# Fitting a minibinder to a helical patch of superoxide dismutase

How do you cover an oily surface that has charges scattered around it? Our site, on a superoxide dismutase from a Roseiflexaceae bacterium, mixes small alanines and a bulky tryptophan with arginine, lysine and glutamate. A binder has to follow those nonpolar contours without burying a charge that has no partner. All structures and binding outcomes here are computed, and none is measured.

Target: MKVLIIARLRAEATAERIAPHIRAQAAAVWHTYKSNQLREMYYWANENKPGGAVLVYETGTVEAARDLAQSLPIAQAELVDVEVYVLEPYLNVEALFAASGEPINA

Starting binder, 76 residues: MKAFYKDGSLWIIVDVVIDGKRPVIRYERDEETGTFDAYYSEDEDSDDFEFVLELDSESDARKFAYFLAYFYLALQ

Co-folded model of the target and the binder:
């Protein structure tokens, strides 16, 4: 399943507070990427201030993805608030095509 | 990001500035295993390197440098 993680920087998460964790953070995220668990990662900034990161995990359960995110050094240092959302494909498109099936024989 | 070989090691300058310094990653290749040991310094002009991780190939070493740069850019 795909799980969306939003790791939102807390107000006390200054560059000085984050910098000691960057190497371990990068290594931990790299390992989840190489194991095919982390599929996508992005970050955002607002008004020239870093806001946080978006991670898309592929895991067997939502708990596995939550545990991966919470185990990250930045989360362990309590510098982010973590939000977790299970992503589902939009399946109603397939139902529309099945319901609209017109028998066409050329 | 700049990548070059110096004294048998692969050097990658992360190409960001943090507190007036440019971070650099130096990779040492293990000839017996073909793996790359990543060493990081916050300052390209410093000899203070710290081990980060072992990578399976030069391709992974270059990708990890992008990964690390991405984290630093997110802090800018």
């Amino acid at each position: 399943m795909k799980v969306l993680i939003i790791a939102r920087l807390r107000a006390e998460a200054t560059a000085e507070r984050i910098a000691p964790h960057i190497r371990a953070q990068a290594a931990a995220v790299w390992h989840t990427y190489k194991s095919n668990q982390l599929r996508e990662m992005y970050y955002w900034a607002n008004e020239n201030k870093p806001g946080g990161a978006v991670l898309v995990y592929e895991t067997g359960t939502v708990e596995a993805a939550r545990d991966l995110a919470q185990s990250l050094p930045i989360a362990q240092a309590e510098l982010v608030d973590v939000e977790v959302y299970v992503l589902e494909p939009y399946l109603n498109v397939e139902a529309l095509f099945a319901a609209s099936g017109e028998p066409i024989n050329a | 990001m700049k990548a070059f070989y110096k004294d048998g090691s692969l050097w990658i300058i992360v190409d960001v500035v943090i507190d007036g310094k440019r971070p650099v990653i130096r990779y040492e290749r293990d000839e017996e295993t073909g793996t790359f040991d990543a060493y990081y310094s916050e300052d390209e002009d410093s000899d203070d390197f710290e081990f980060v991780l072992e990578l399976d190939s030069e391709s992974d070493a270059r990708k990890f440098a992008y990964f690390l740069a991405y984290f630093y850019l997110a802090l800018q």

In the starting model, the binder's helix lies against the target from I18 to Y33 and reaches its strand residue Y43, while the binder's sheet meets target R23, A27 and W30. Each candidate is made from the current lead, the best design so far, and compared with it. Mutations always name binder residues.

## The far end of the binder's helix

L73E puts a charge on a helix position whose leucine only grazes target Y43. Where is this candidate predicted to stand against the starting design?

Result: about level, so the lead is unchanged. Glutamate also only grazes Y43, and probably stays exposed enough for its charge to cost little.

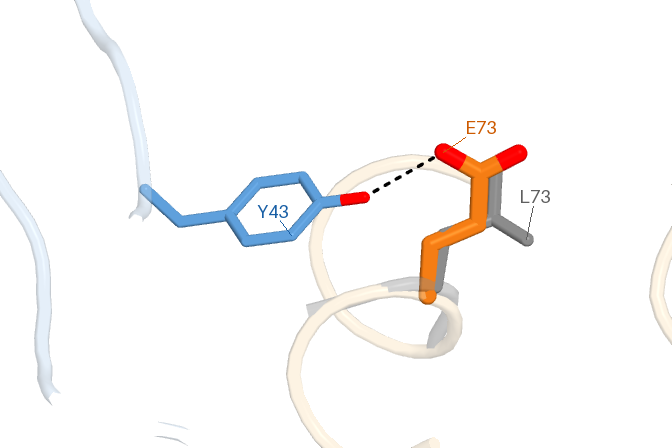
L73E beside target Y43, with the old side chain gray, the new one orange and target residues blue. In every panel, a dashed line is a polar contact in that particular model; the description keeps to bonds found in a majority of the models.

F71M comes with Q76S. F71, in the helix, rests against target Q25, A26, V29 and M41, while the terminal Q76 brushes target N48 and P50. What is the predicted effect on binding?

Result: strongly favourable, and this becomes the current lead. M71 keeps Q25 and A26 but trades V29 and M41 for I22 and Y43, and S76 just brushes P50. Binder F67 gains target A26 and binder L75 gains Y43, although binder Y70 loses target Y42 and its hydrogen bond to the Y43 backbone. Flexible methionine may fit better than a rigid ring, but neither mutation is tested alone.

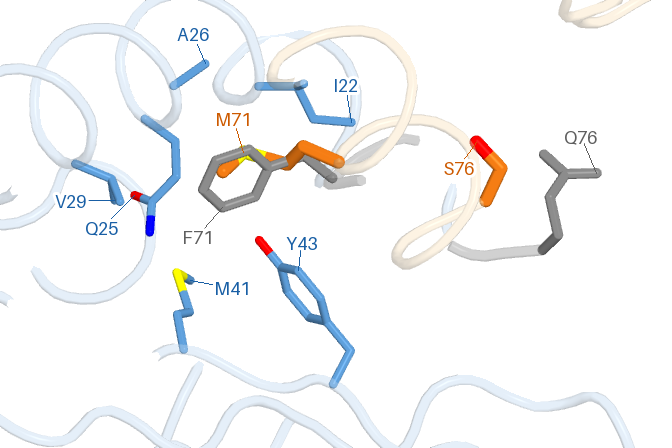
F71M and Q76S, with target I22, Q25, A26, V29, M41 and Y43.

## Around the target's tryptophan

L53F enlarges a strand residue that lies against target A27 and W30. Is the candidate expected to bind more tightly than the current lead?

Result: no, much less tightly. The model cannot place the binder reliably, so there are no new contacts to read. A ring may be too bulky for the space leucine fills.

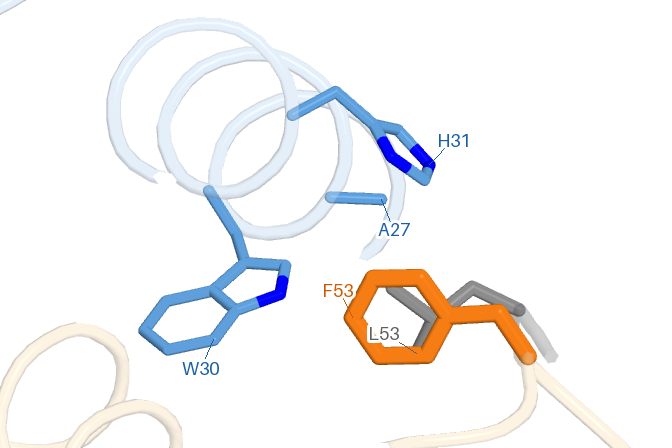
L53F, overlaid on the earlier pose, with target A27, W30 and H31.

F67W enlarges a helix residue that touches target A26, V29 and W30. Would the prediction prefer it to the current lead?

Result: no, the lead is predicted to bind better. W67 keeps V29 and W30 and reaches Y33 and L38, but leaves A26. The larger ring apparently cannot sit as close to that alanine.

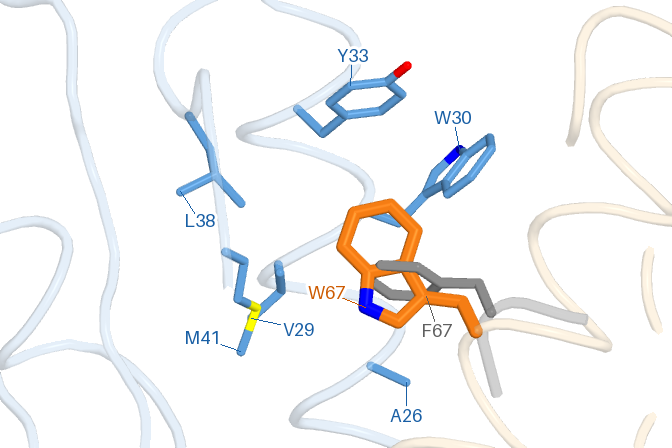
F67W, with target A26, V29, W30, Y33, L38 and M41.

L55I and F64E come together. Strand residue L55 touches target W30, and helix residue F64 covers both A26 and W30. Where is this pair predicted to stand?

Result: far behind the current lead, with no dependable placement. Burying a carboxylate against nonpolar groups is a plausible cause, though isoleucine's different branching could contribute.

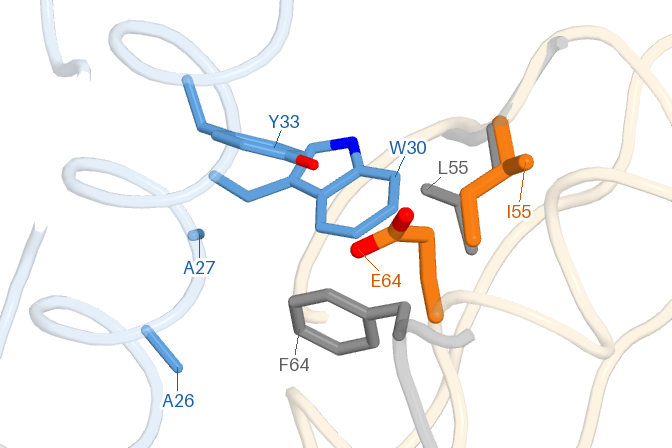
F64E and L55I, overlaid on the earlier pose, with target A26, A27, W30 and Y33.

F67S and L68W change neighbours in the helix. F67 meets target A26, V29 and W30, whereas L68 only skims I22, R23 and A26. How is binding expected to respond?

Result: very unfavourably, and the binder's position becomes uncertain. Serine could leave a hollow, tryptophan could crowd the interface, or both.

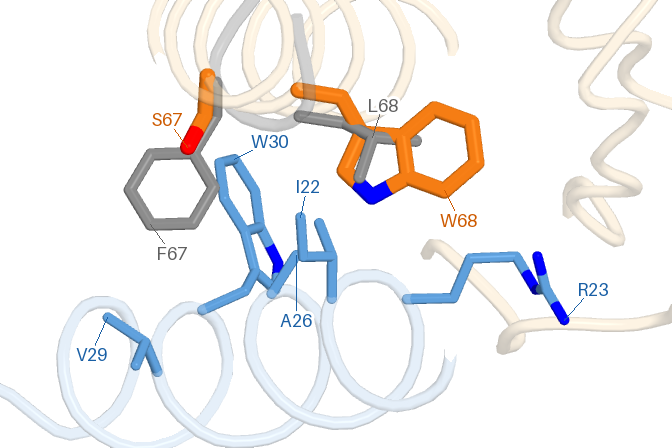
F67S and L68W, overlaid on the earlier pose, with target I22, R23, A26, V29 and W30.

## The binder's sheet and a loop

Y40V shrinks a strand residue that leans on target R23. Is tighter binding predicted?

Result: yes, and the candidate becomes the current lead. V40 still meets R23. Binder I18 and L75 both gain target A19, while binder F67 loses W30 and L75 loses Y43. Valine suits strands, and its smaller size may let the binder settle differently against the target.

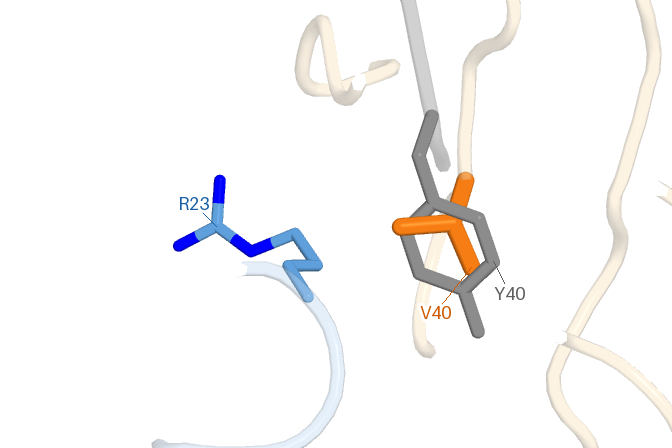
Y40V beside target R23.

P23I replaces a loop proline that makes no lasting contact with the target. Would this candidate be preferred for predicted binding?

Result: no, the current lead is far better, and the candidate has no trustworthy pose. Contacts do not explain this. Proline restricts the backbone, so it may hold the loop in shape.

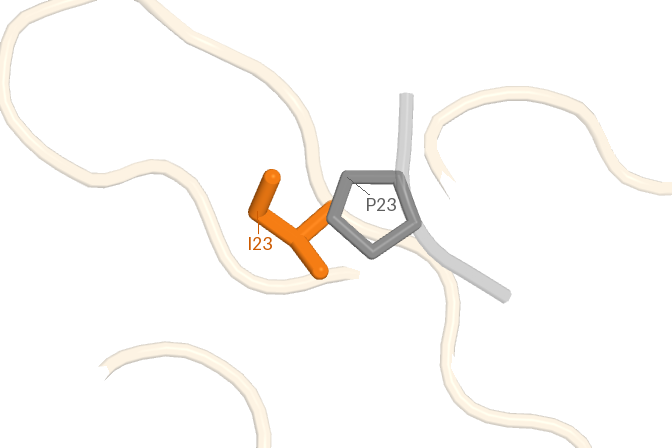
P23I, overlaid on the earlier pose, with no target residue near enough to draw.

## The middle of the binder's helix

F67Y adds a hydroxyl to the ring, which now touches target A26 and V29. Where is it predicted to stand?

Result: behind the current lead. Y67 exchanges both partners for W30. Binder V40 gains a backbone hydrogen bond with target R23, and binder E42 a salt bridge to it, but binder I18 and L75 lose target A19 and F64 loses A27. The hydroxyl may displace the ring, costing more in nonpolar fit than the polar gains repay.

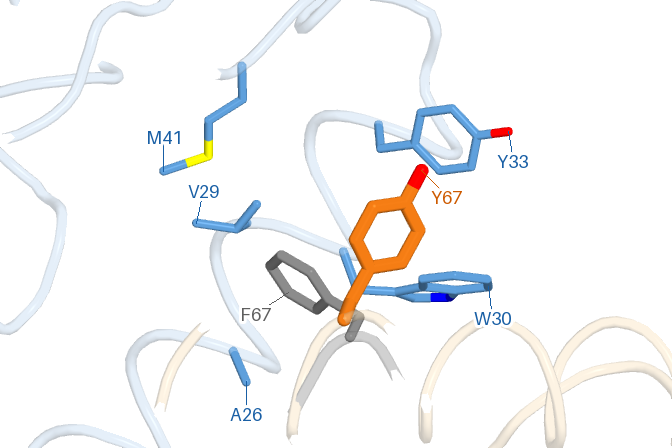
F67Y, with target A26, V29, W30, Y33 and M41.

F64Y makes the same addition to the ring covering target A26, A27 and W30. What effect is predicted here?

Result: a strongly unfavourable one, with no reliable docking. As with glutamate at this position, a polar group may be unwelcome against so nonpolar a surface.

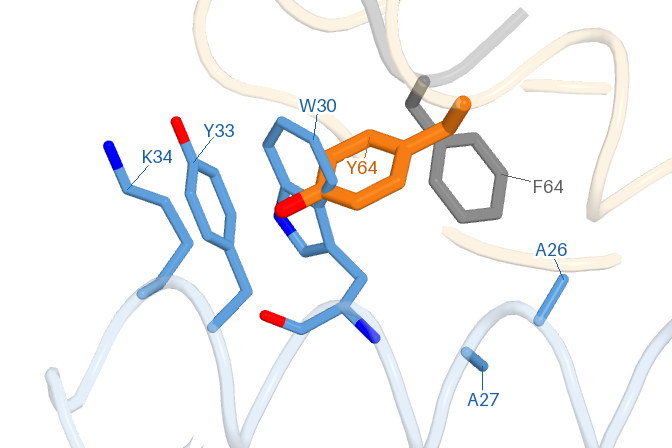
F64Y, overlaid on the earlier pose, with target A26, A27, W30, Y33 and K34.

I18V and F67L both trim side chains. The binder's loop residue I18 touches target A19, and F67 touches A26 and V29. Is the pair expected to bind more tightly?

Result: yes, and it becomes the current lead. V18 only brushes A19, while L67 holds A26 and V29 and adds W30. Binder F64 loses A27, and the V40 hydrogen bond and E42 salt bridge to target R23 appear again. A compact, nonpolar residue at 67 would fit the poorer showing of tryptophan, tyrosine and the serine pair, but I18V may share the credit.

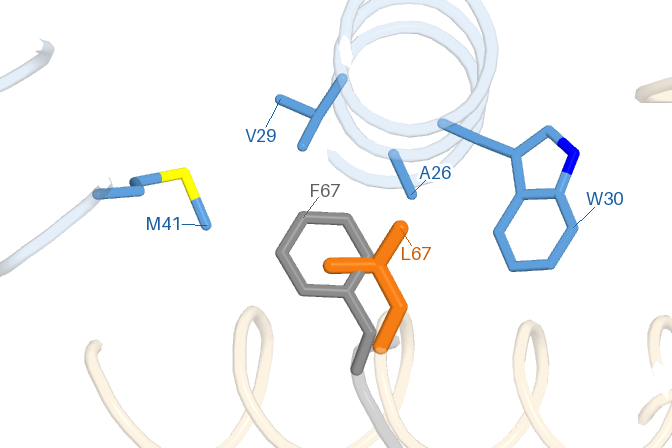
F67L, with target A26, V29, W30 and M41.

## The flanks of the interface

D19P removes a binder loop aspartate that sits near the like charge of target E16. Would the prediction prefer this candidate?

Result: no, the current lead is far ahead. P19 has no lasting target contact. Binder Y70 and L75 gain target Y43, but L75 loses target A19 and I22. Proline may distort the loop and shift the binder, outweighing any relief from repulsion.

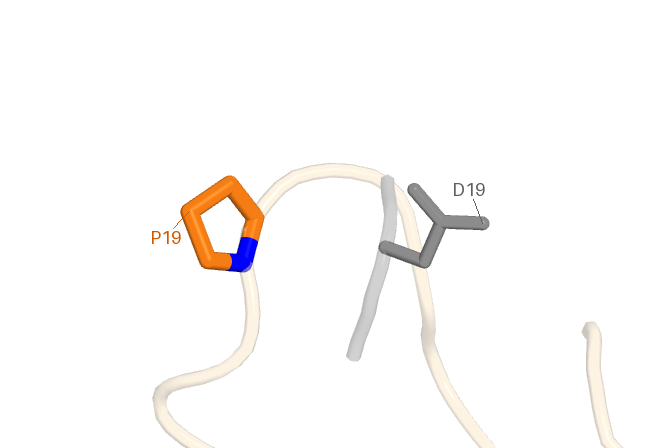
D19P, with the old binder overlaid on the new pose and no target residue near enough to draw.

L55K accompanies A74I. Strand residue L55 touches target W30, and helix residue A74 sits against target Y43. Where is this candidate predicted to stand?

Result: far behind the current lead, with its placement in doubt. Lysine may cover W30 poorly, and isoleucine may be too large beside Y43. The two effects cannot be separated.

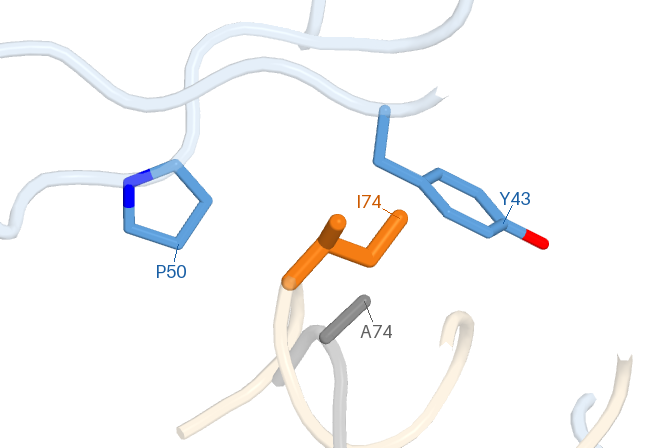
A74I, with target Y43 and P50.

E50P is paired with A74K. Strand residue E50 lies along target R23 and forms a salt bridge with it, and A74 touches target Y43. How is binding expected to change?

Result: very unfavourably, and no convincing complex emerges. Proline removes the charge and is poorly suited to a strand, while lysine again brings bulk to position 74. Either could be responsible.

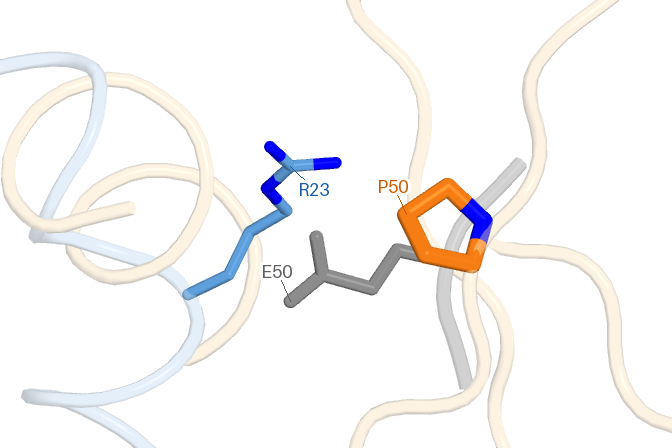
E50P, overlaid on the earlier pose, with target R23.

E42Q comes with Y72K. Loop residue E42 touches and forms a salt bridge with target R23, and helix residue Y72 rests on target I22. Is tighter binding predicted?

Result: no, much weaker binding, without a reliable pose. Glutamine cannot balance the arginine's charge, and lysine replaces an aromatic cover on I22. Both are plausible costs.

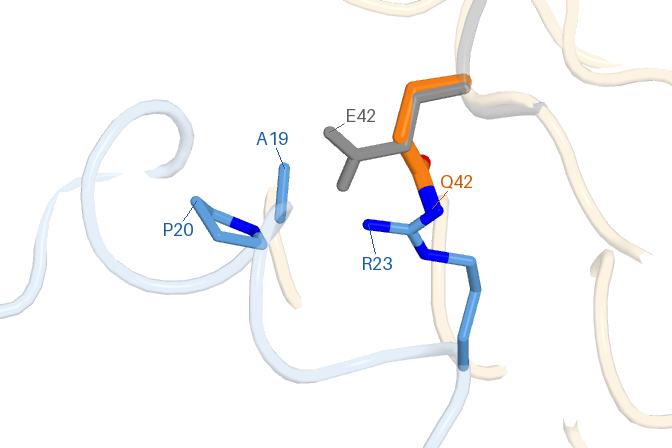
E42Q, overlaid on the earlier pose, with target A19, P20 and R23.

L55H is paired with L75M. L55 touches target W30, and L75, at the helix end, nestles among target I18, A19 and I22. Would the prediction prefer this pair?

Result: no, the current lead is far better, and the model is unsure where the candidate sits. Histidine is more polar than leucine and methionine more flexible, so either patch may lose its fit.

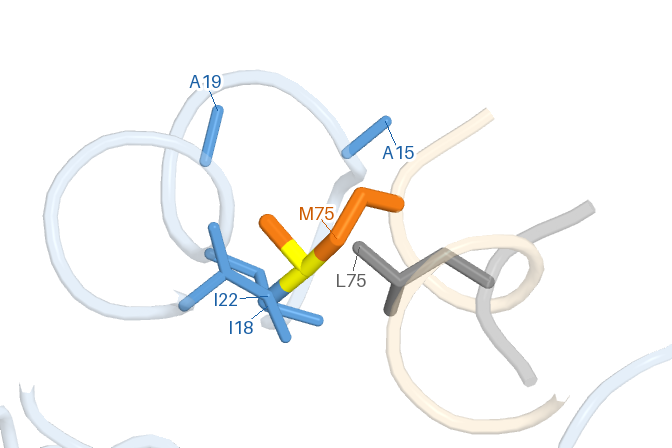
L75M, with target A15, I18, A19 and I22.

## The whole interface

The best design overall carries F71M, Q76S, Y40V, I18V and F67L. It is predicted to bind far better than the start, and its interface is modelled with confidence.

Final binder: MKAFYKDGSLWIIVDVVVDGKRPVIRYERDEETGTFDAYVSEDEDSDDFEFVLELDSESDARKFAYLLAYMYLALS

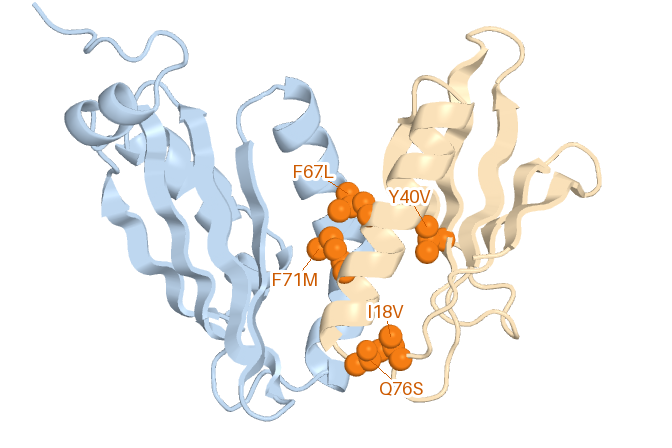
The final complex, with the target pale blue, the binder pale orange and the side chains that differ from the start as orange spheres.

So what does this target want? The predictions favor a close, nonpolar cover for its A26, A27, V29 and W30, supplied by binder L53, L55, F64 and L67. Binder D60 and K63 border W30, and D60 pairs with target K34. Further along, the favored design puts flexible M71 against target I22, Q25 and A26, aromatic Y72 on I22, L75 among I18, A19 and I22, and small A74 against Y43. Target R23 is met by the acidic binder residues E42 and E50, with compact V40 and V52 alongside.

The predictions argue against larger rings at binder positions 53 and 67, added hydroxyls at 64 and 67, and exchanging P23 for isoleucine or D19 for proline. They also suggest keeping leucine at 55 and 75, alanine at 74, tyrosine at 72 and both glutamates, though that evidence comes only from paired mutations. Glutamate is tolerated at the peripheral position 73, but across the nonpolar centre the predictions favor close fit over added bulk or polarity.